# A helical minibinder against archaeal Rpo5

The starting design was a 90-residue minibinder that laid three helices and a loop against Rpo5, a subunit of the archaeal DNA-directed RNA polymerase.

Target sequence: MAKRKRKNIVDVKNHVLIPKHKKLSEKDKKELFEKYNITLKELPKIPLDDPALADIDAKEGDVIKITRESLTTGKSIFYRGVISG

Starting binder sequence: SPEEEMDRQFERKVEVLRELLKKYGIDSEFAAMQLEGIIQSWLTAKFYGPNMPGVMSEEEIEATLEGMAKITGAPVETFREIMREVMAAQ

A model of the two together, with the target as the first chain:
Amino acid sequence: MAKRKRKNIVDVKNHVLIPKHKKLSEKDKKELFEKYNITLKELPKIPLDDPALADIDAKEGDVIKITRESLTTGKSIFYRGVISG
Amino acid sequence: SPEEEMDRQFERKVEVLRELLKKYGIDSEFAAMQLEGIIQSWLTAKFYGPNMPGVMSEEEIEATLEGMAKITGAPVETFREIMREVMAAQ
């Protein structure tokens, strides 16, 4: 209970200010690249050591889907490629 | 449902940005979607600081504009002007 309370307090504050980061499967990454006719080069990069990736087993070349949910602006989705950094 | 409403809100925001891009001769859903992400990162940095986890640096933003220019065939300066217009509207 104490660990959950401490984690929940931090996670709630960080959740409001930090959008959700999710690693795409290789299938979804391929589908994204084909749908938009892009490669990793065209994606903005996110360093592997960014705290937003702390709970994600990401490695260089992975694609991260970033979902922001905001009470004022609603939802947004964008993609970044992982780079060692 | 609340999730469906948020999805529709996202689609509308992307469409607004896509229409803005069309005024500059650019028709790309991907560029509109990534531009929305840049705007949200920029707002987070503006109001909460540039060191928030996941916030894009100025260098990362510039590299993204260059990538969108390559994808669309438009000059990167066009994307810089679009960003200035969007930022001025916020």

Helix 2 ran through the middle of the site. Its F30 sat against target Y36, I38 and L43, its M33 and Q34 met the target strand carrying F78 and Y79, and its Y48 reached target L17. Helix 1 lay along target T73 to I77, while helix 3 covered target E42 and P44 and formed a salt bridge with target R80. In the binder's loop, the G54 backbone hydrogen-bonded to target D50 and R80.

All structures and effects described here were predicted by computation, and none was checked by experiment.

## Helices 1 and 2 and the binder loop

The first design combined F10Y and K13H in helix 1, and predicted binding was unchanged. Tyrosine lay against target K75, S76 and I77 as phenylalanine had, suggesting room for the hydroxyl. The shorter histidine gave up the lysine's hydrogen bonds to the backbone of target T73 and K75, at no evident net cost. The starting design remained the running best.

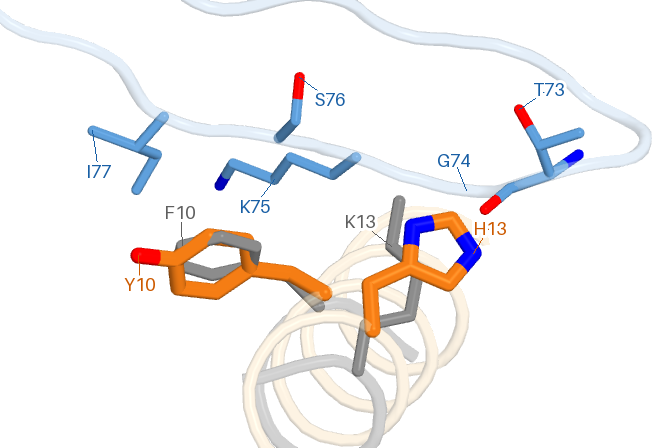
F10Y and K13H beside target T73 to I77, with old side chains in gray, new ones in orange and target residues in blue. Throughout, dashed lines are the polar contacts of just the one model drawn; only those that persist from model to model count as bonds in the text.

Q34R in helix 2 and M52R in the loop were together predicted to destabilize the complex severely. Binder Q34 had rested on target F78 and hydrogen-bonded to the backbone of target Y79, while binder M52 had touched target L17. The variant could not be placed reliably. Long, charged side chains may have suited these largely nonpolar surroundings poorly, though neither was tested alone.

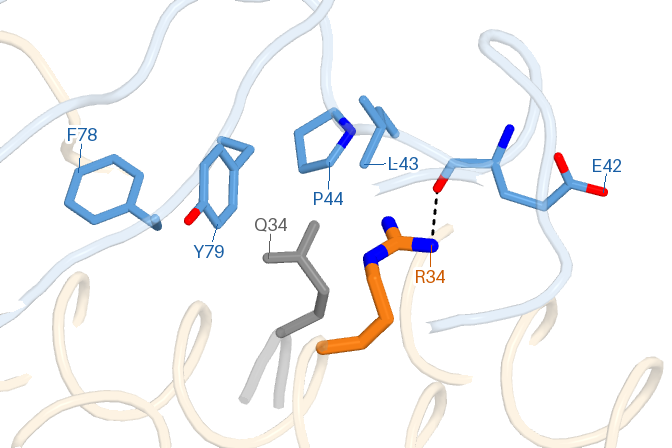
Q34R near target P44, F78 and Y79.

With E29K and F30W at the start of helix 2, predicted binding was reduced. Both original residues had leaned on target Y36, and the phenylalanine had also reached target I38 and L43. No dependable arrangement emerged for the variant, so the charge reversal and the larger ring both remained possible causes.

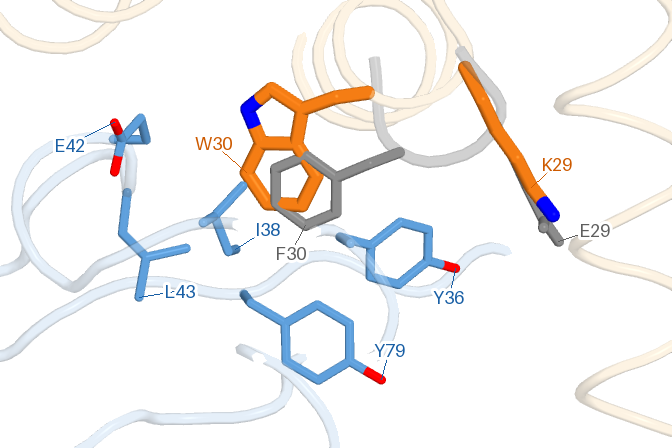
E29K and F30W near target Y36, I38 and L43.

F30E and Y48E, at opposite ends of helix 2, left predicted binding about the same. Binder E30 kept target Y36 but lost I38 and L43, and binder E48 lay against target H15 as well as L17. The binder shifted, bringing helix 1 toward target V16 and L17. Those new contacts may have offset the loss of two aromatic rings. The pair was not kept.

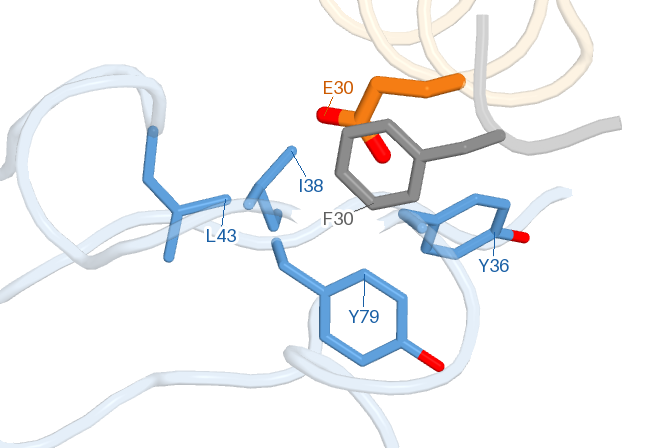
F30E among target Y36, I38, L43 and Y79.

Pairing F10H in helix 1 with P53M in the loop reduced predicted binding. The phenylalanine had covered target K75 to I77, and the proline had nestled against target I18, P51 and A52. The new binding geometry was uncertain. Replacing proline could have loosened the loop, or the more polar histidine could have fitted less well.

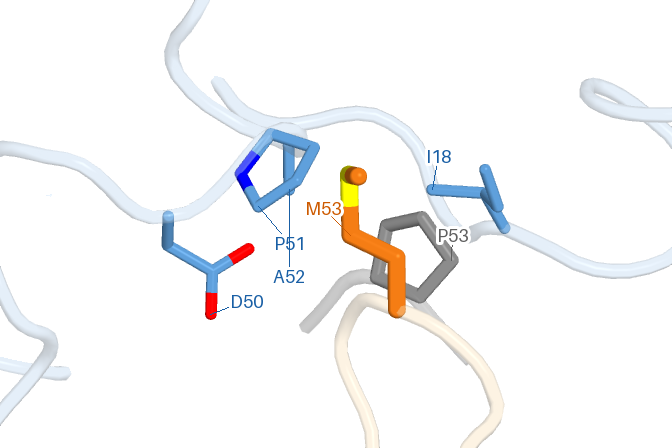
P53M, overlaid on the earlier design's pose, near target I18, D50, P51 and A52.

## Helix 3 and the central face

E60Q and G67S, both in helix 3, were predicted to stabilize the complex greatly. Binder E60 had formed the salt bridge with target R80, whereas the neutral Q60 hydrogen-bonded to the backbone of target K45. Serine gave position 67 a side chain to set against target E42, which glycine had only grazed.

The binder also shifted. Its M6 left target E69, G74 and K75, while its E3 met target L17, its D7 formed a salt bridge with target R68, and its E11 reached target T73. The gain may have owed much to this reseating of helix 1, and could not be assigned to either substitution alone. Both were carried forward in the new running best.

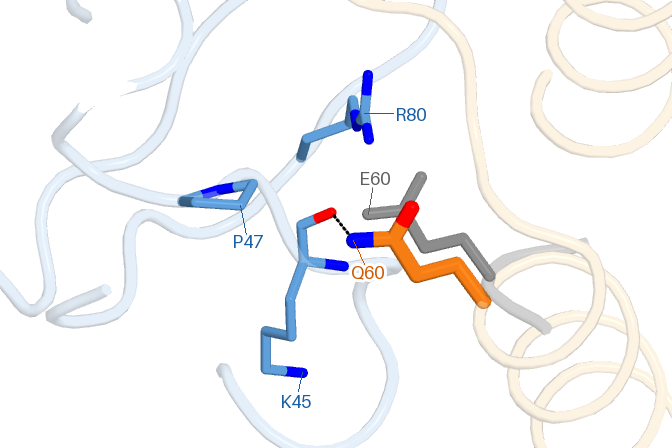
E60Q near target K45, P47 and R80.

On that background, F30R and G37D in helix 2 sharply reduced predicted binding. Binder F30 had occupied the patch of target Y36, I38 and L43, and binder G37 had just brushed target F78. The variant had no trustworthy placement. Since an earlier design had tolerated glutamate at position 30, charge there seemed an incomplete explanation. Arginine in particular, or a carboxylate beside the target's aromatic ring, may have been costly.

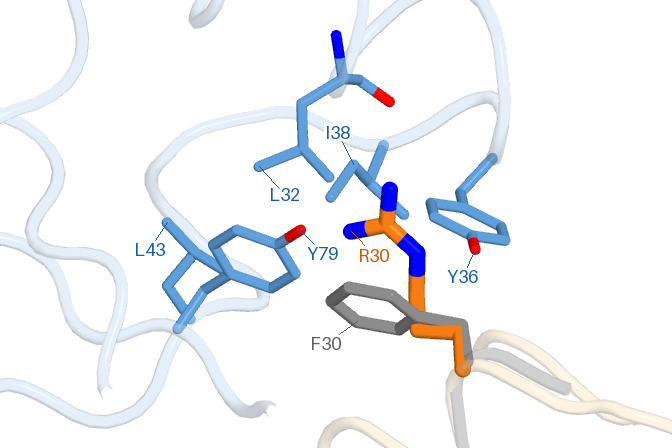
F30R, overlaid on the earlier design's pose, near target Y36, I38 and L43.

The helix 2 substitutions F30L and Q40Y were predicted to destabilize the complex. Leucine kept target Y36 and I38 but missed L43. Tyrosine retained the glutamine's contacts with target P19 and R68 and added a hydrogen bond to the backbone of target L17. Losses elsewhere may have outweighed that addition: binder F10 left target S76, binder P53 left target V12, and binder Q60 lost its hydrogen bond.

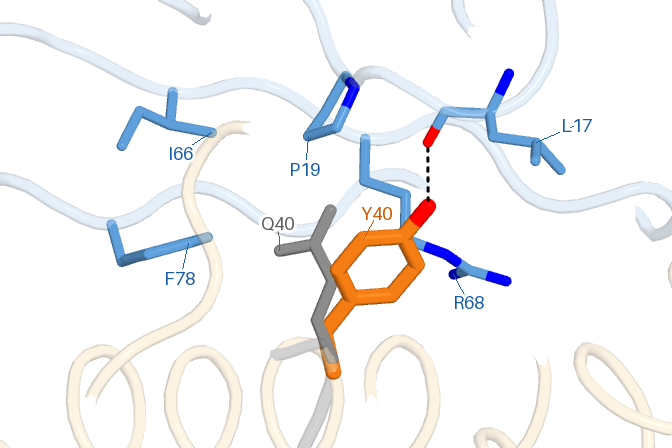
Q40Y near target L17, P19 and R68.

M33Q and Q40D, also in helix 2, made no appreciable difference to predicted binding. Position 33 moved from target Y36 and Y79 to I77 and F78. The aspartate formed a salt bridge with target R68, but binder D7 lost its own bridge to that arginine, so one ion pair appeared simply to have replaced another. The running best stood.

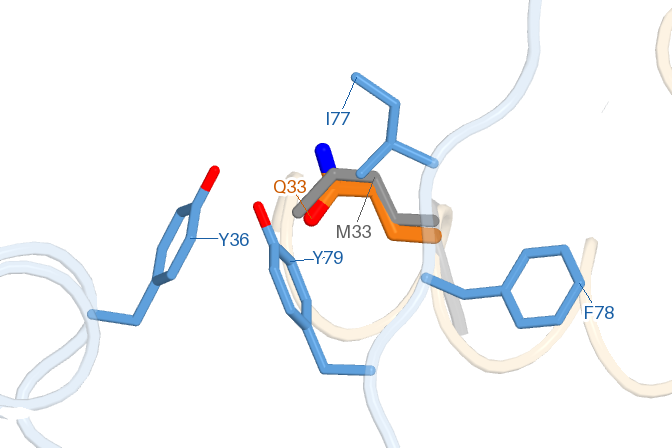
M33Q beside target Y36, I77, F78 and Y79.

After F10M in helix 1 and T64I in helix 3, predicted binding fell. The phenylalanine had lain against target R68 and S76, whereas methionine only skimmed S76. Isoleucine sat on target P44 as threonine had, and binder M56 gained contact with target F78 and R80. The lost ring packing was the visible change for the worse, but the contacts did not establish it as the cause.

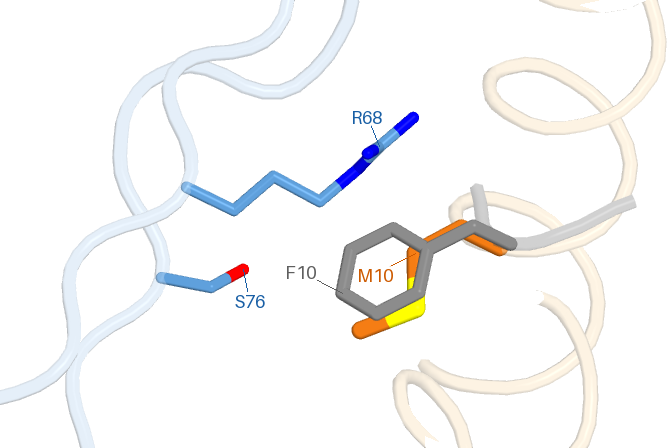
F10M beside target R68 and S76.

A design with Q40F in helix 2 and M56Y in the loop came out level with the running best in predicted binding. It bound in a different arrangement, with the phenylalanine leaving target P19 to lie against R68, E69, T73, K75 and S76. The tyrosine met target R68 and F78, where methionine had only grazed P44 and R80. Broader aromatic contact brought no net advantage, and the design was set aside.

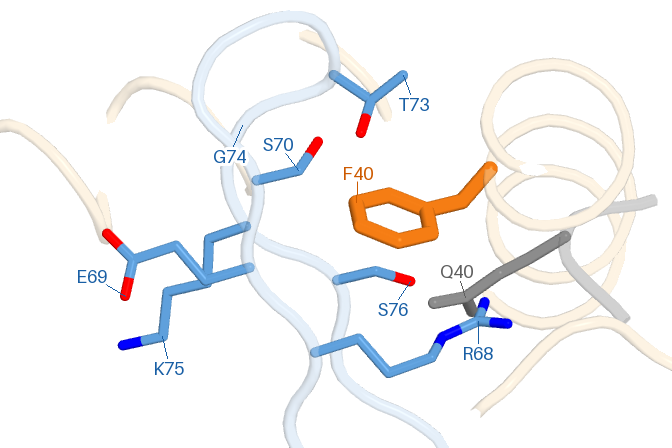
Q40F among target R68, E69, T73, K75 and S76.

Y48I in helix 2 with I71N in helix 3 lowered predicted binding. Position 48 still touched target L17, but the asparagine made only glancing contact with target I38 and E42, where isoleucine had rested on E42. Binder P53 also lost target V12 and I18, and binder Q60 its hydrogen bond, suggesting that the interface had loosened in several places.

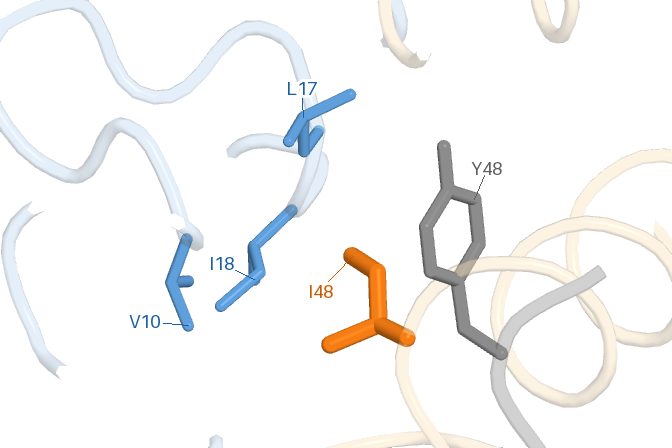
Y48I near target V10, L17 and I18.

F30M and G37L in helix 2 improved predicted binding. Methionine held target Y36 and L43 while giving up I38. Where glycine had scarcely reached target F78, leucine pressed against P44, F78 and R80. Binder E36 also gained target F78, although binder Q34 lost its hydrogen bond to the target backbone and binder F10 left target S76.

Leucine plausibly filled a gap over a largely nonpolar surface, and it generally favors a helix more than glycine does, but its share could not be separated from the methionine's. Both substitutions joined E60Q and G67S in the running best.

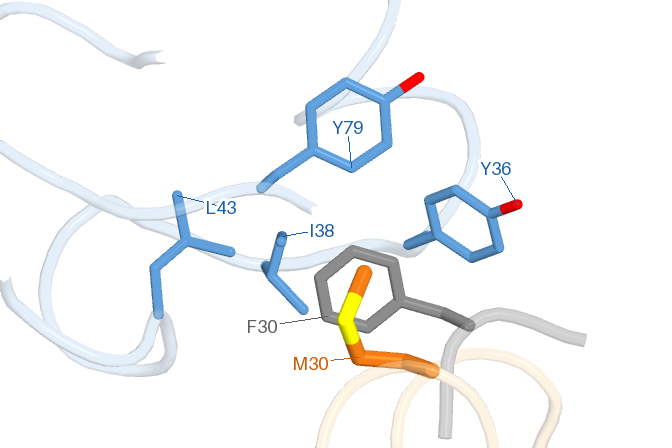
F30M among target Y36, I38, L43 and Y79.

## The rim of the interface and the loop

P2I and E3A, at the start of helix 1, were predicted to destabilize the complex strongly. Binder P2 had made no lasting target contact, and binder E3 had lain against target L17. The variant's position on the target was unresolved. That modest contact hardly explained so large an effect, and a disturbed helix start or the lost negative charge may have contributed.

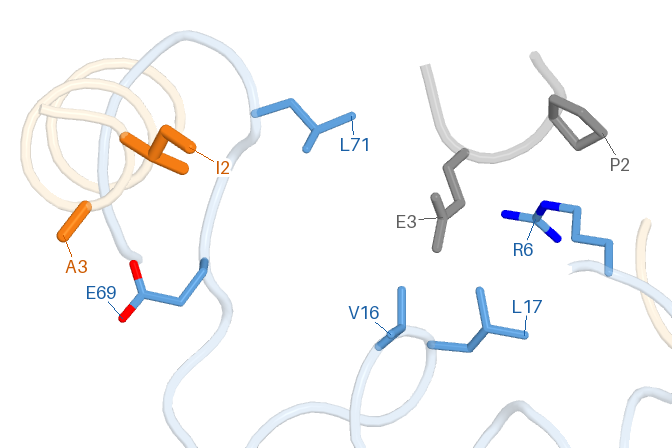
P2I and E3A, overlaid on the earlier design's pose, near target V16, L17 and L71.

With E59K and E62D in helix 3, predicted binding dropped steeply. Neither glutamate had touched the target consistently, and the variant had no reliable placement, so contacts offered no explanation. A change in overall charge, or aspartate's weaker preference for helices, remained conjecture.

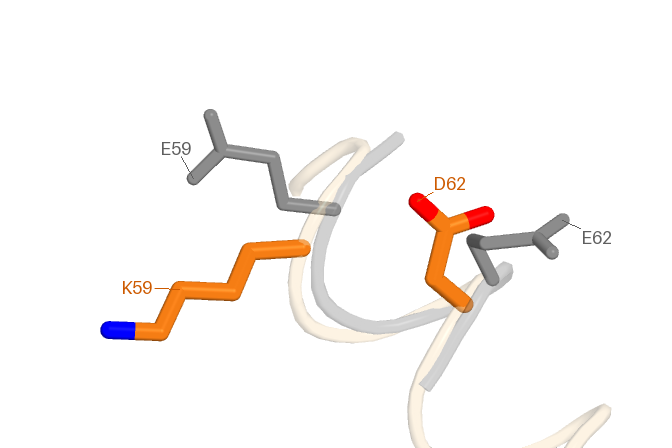
E59K and E62D, overlaid on the earlier design's pose, with no target residue close enough to draw.

K22R in helix 1 and T44I in helix 2 left predicted binding unchanged. Neither position held a steady target contact in the running best or the variant, which probably explained the tolerance. Hydrogen bonds appeared from binder Q40 to target R68 and from binder Q60 to the backbone of target K45, without evident benefit. Neither substitution was retained.

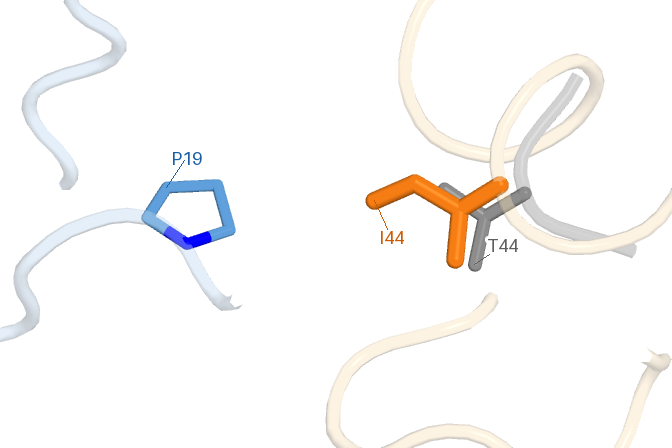
T44I near target P19.

Combining E3K in helix 1 with Q40R in helix 2 greatly reduced predicted binding. The glutamate had touched target L17, and the glutamine target P19 and R68. New contacts could not be assigned with confidence. Repulsion was a reasonable inference, since both substitutions added positive charge and position 40 faced the target arginine that paired with binder D7.

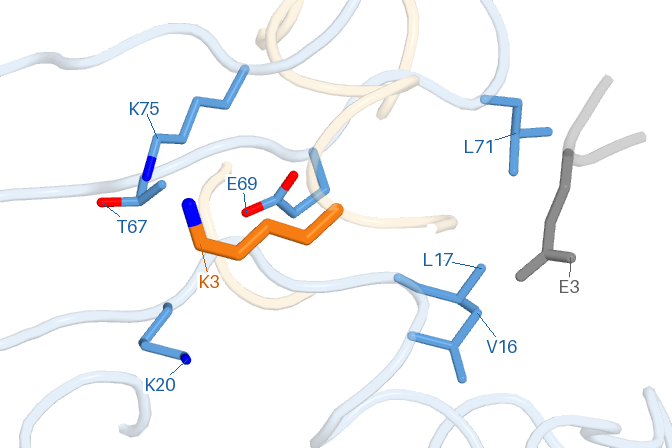
E3K, overlaid on the earlier design's pose, near target V16, L17 and K20.

For F10N in helix 1 and Y48W in helix 2, predicted binding held steady. Asparagine kept only a trace of the phenylalanine's contact with target R68, and tryptophan took the tyrosine's place on target L17. Binder E11 gained a hydrogen bond to target T72, while binder M30 lost target L43. A ring at position 10 therefore seemed dispensable in this setting. The running best stayed as it was.

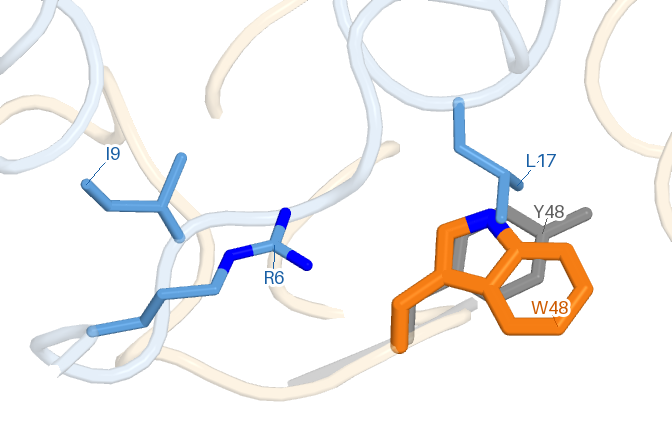
Y48W near target R6, I9 and L17.

The loop substitutions G54I and M56D were predicted to destabilize the complex severely. The G54 backbone had hydrogen-bonded to target D50 and R80, with binder M56 lightly touching target P44 and R80. The variant bound differently: isoleucine lay against target L17, P19 and R68, and both its backbone and the aspartate engaged that arginine. These contacts apparently did not replace the original anchor, which may have needed a backbone shape easy for glycine and difficult for a branched residue.

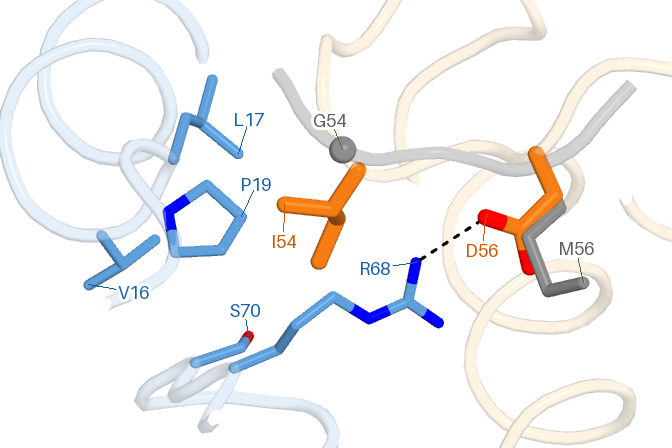
G54I and M56D near target L17, P19 and R68, with the old binder overlaid on the new pose.

## The whole interface

The best design overall carried F30M, G37L, E60Q and G67S. Its predicted binding was much improved over the start, and its interface was modelled with confidence.

Final binder sequence: SPEEEMDRQFERKVEVLRELLKKYGIDSEMAAMQLELIIQSWLTAKFYGPNMPGVMSEEQIEATLESMAKITGAPVETFREIMREVMAAQ

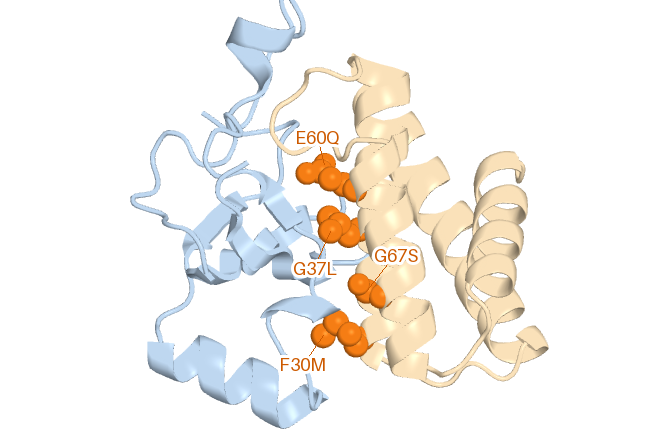
The final complex, with the target in pale blue, the binder in pale orange and the side chains that differ from the start as orange spheres.

The predictions favored a nonpolar center on helix 2, with binder L37 over target P44, F78 and R80, binder M33 against target Y36, F78 and Y79, and binder M30 against target Y36 and L43. Hydrophobicity alone did not decide position 30, since designs with leucine or tryptophan fared worse and one with glutamate held level. On helix 3, they favored a neutral Q60 together with a small S67 against target E42, although Q60 had no steady contact in the final complex. Binder T64 and I71 completed that face on target P44 and E42.

Around this center, the favored design used polar anchors. The acidic binder D7 paired with target R68 and hydrogen-bonded into the target's S70 to T72 loop, while binder E11 bonded to target T73. In the binder loop, P53 fitted against target I18, P51 and A52, and the G54 backbone held target D50 and R80. Binder positions 10, 40 and 48 each accepted several side chains, though none of those designs improved predicted binding.

Because substitutions always came in pairs, the cautions applied to combinations. The predictions disfavored designs that replaced binder P53 or G54, altered the start of helix 1, or put aspartate at position 37. Above all, they favored avoiding extra positive charge against this lysine-rich target: every design that replaced a neutral or acidic residue with lysine or arginine had reduced predicted binding.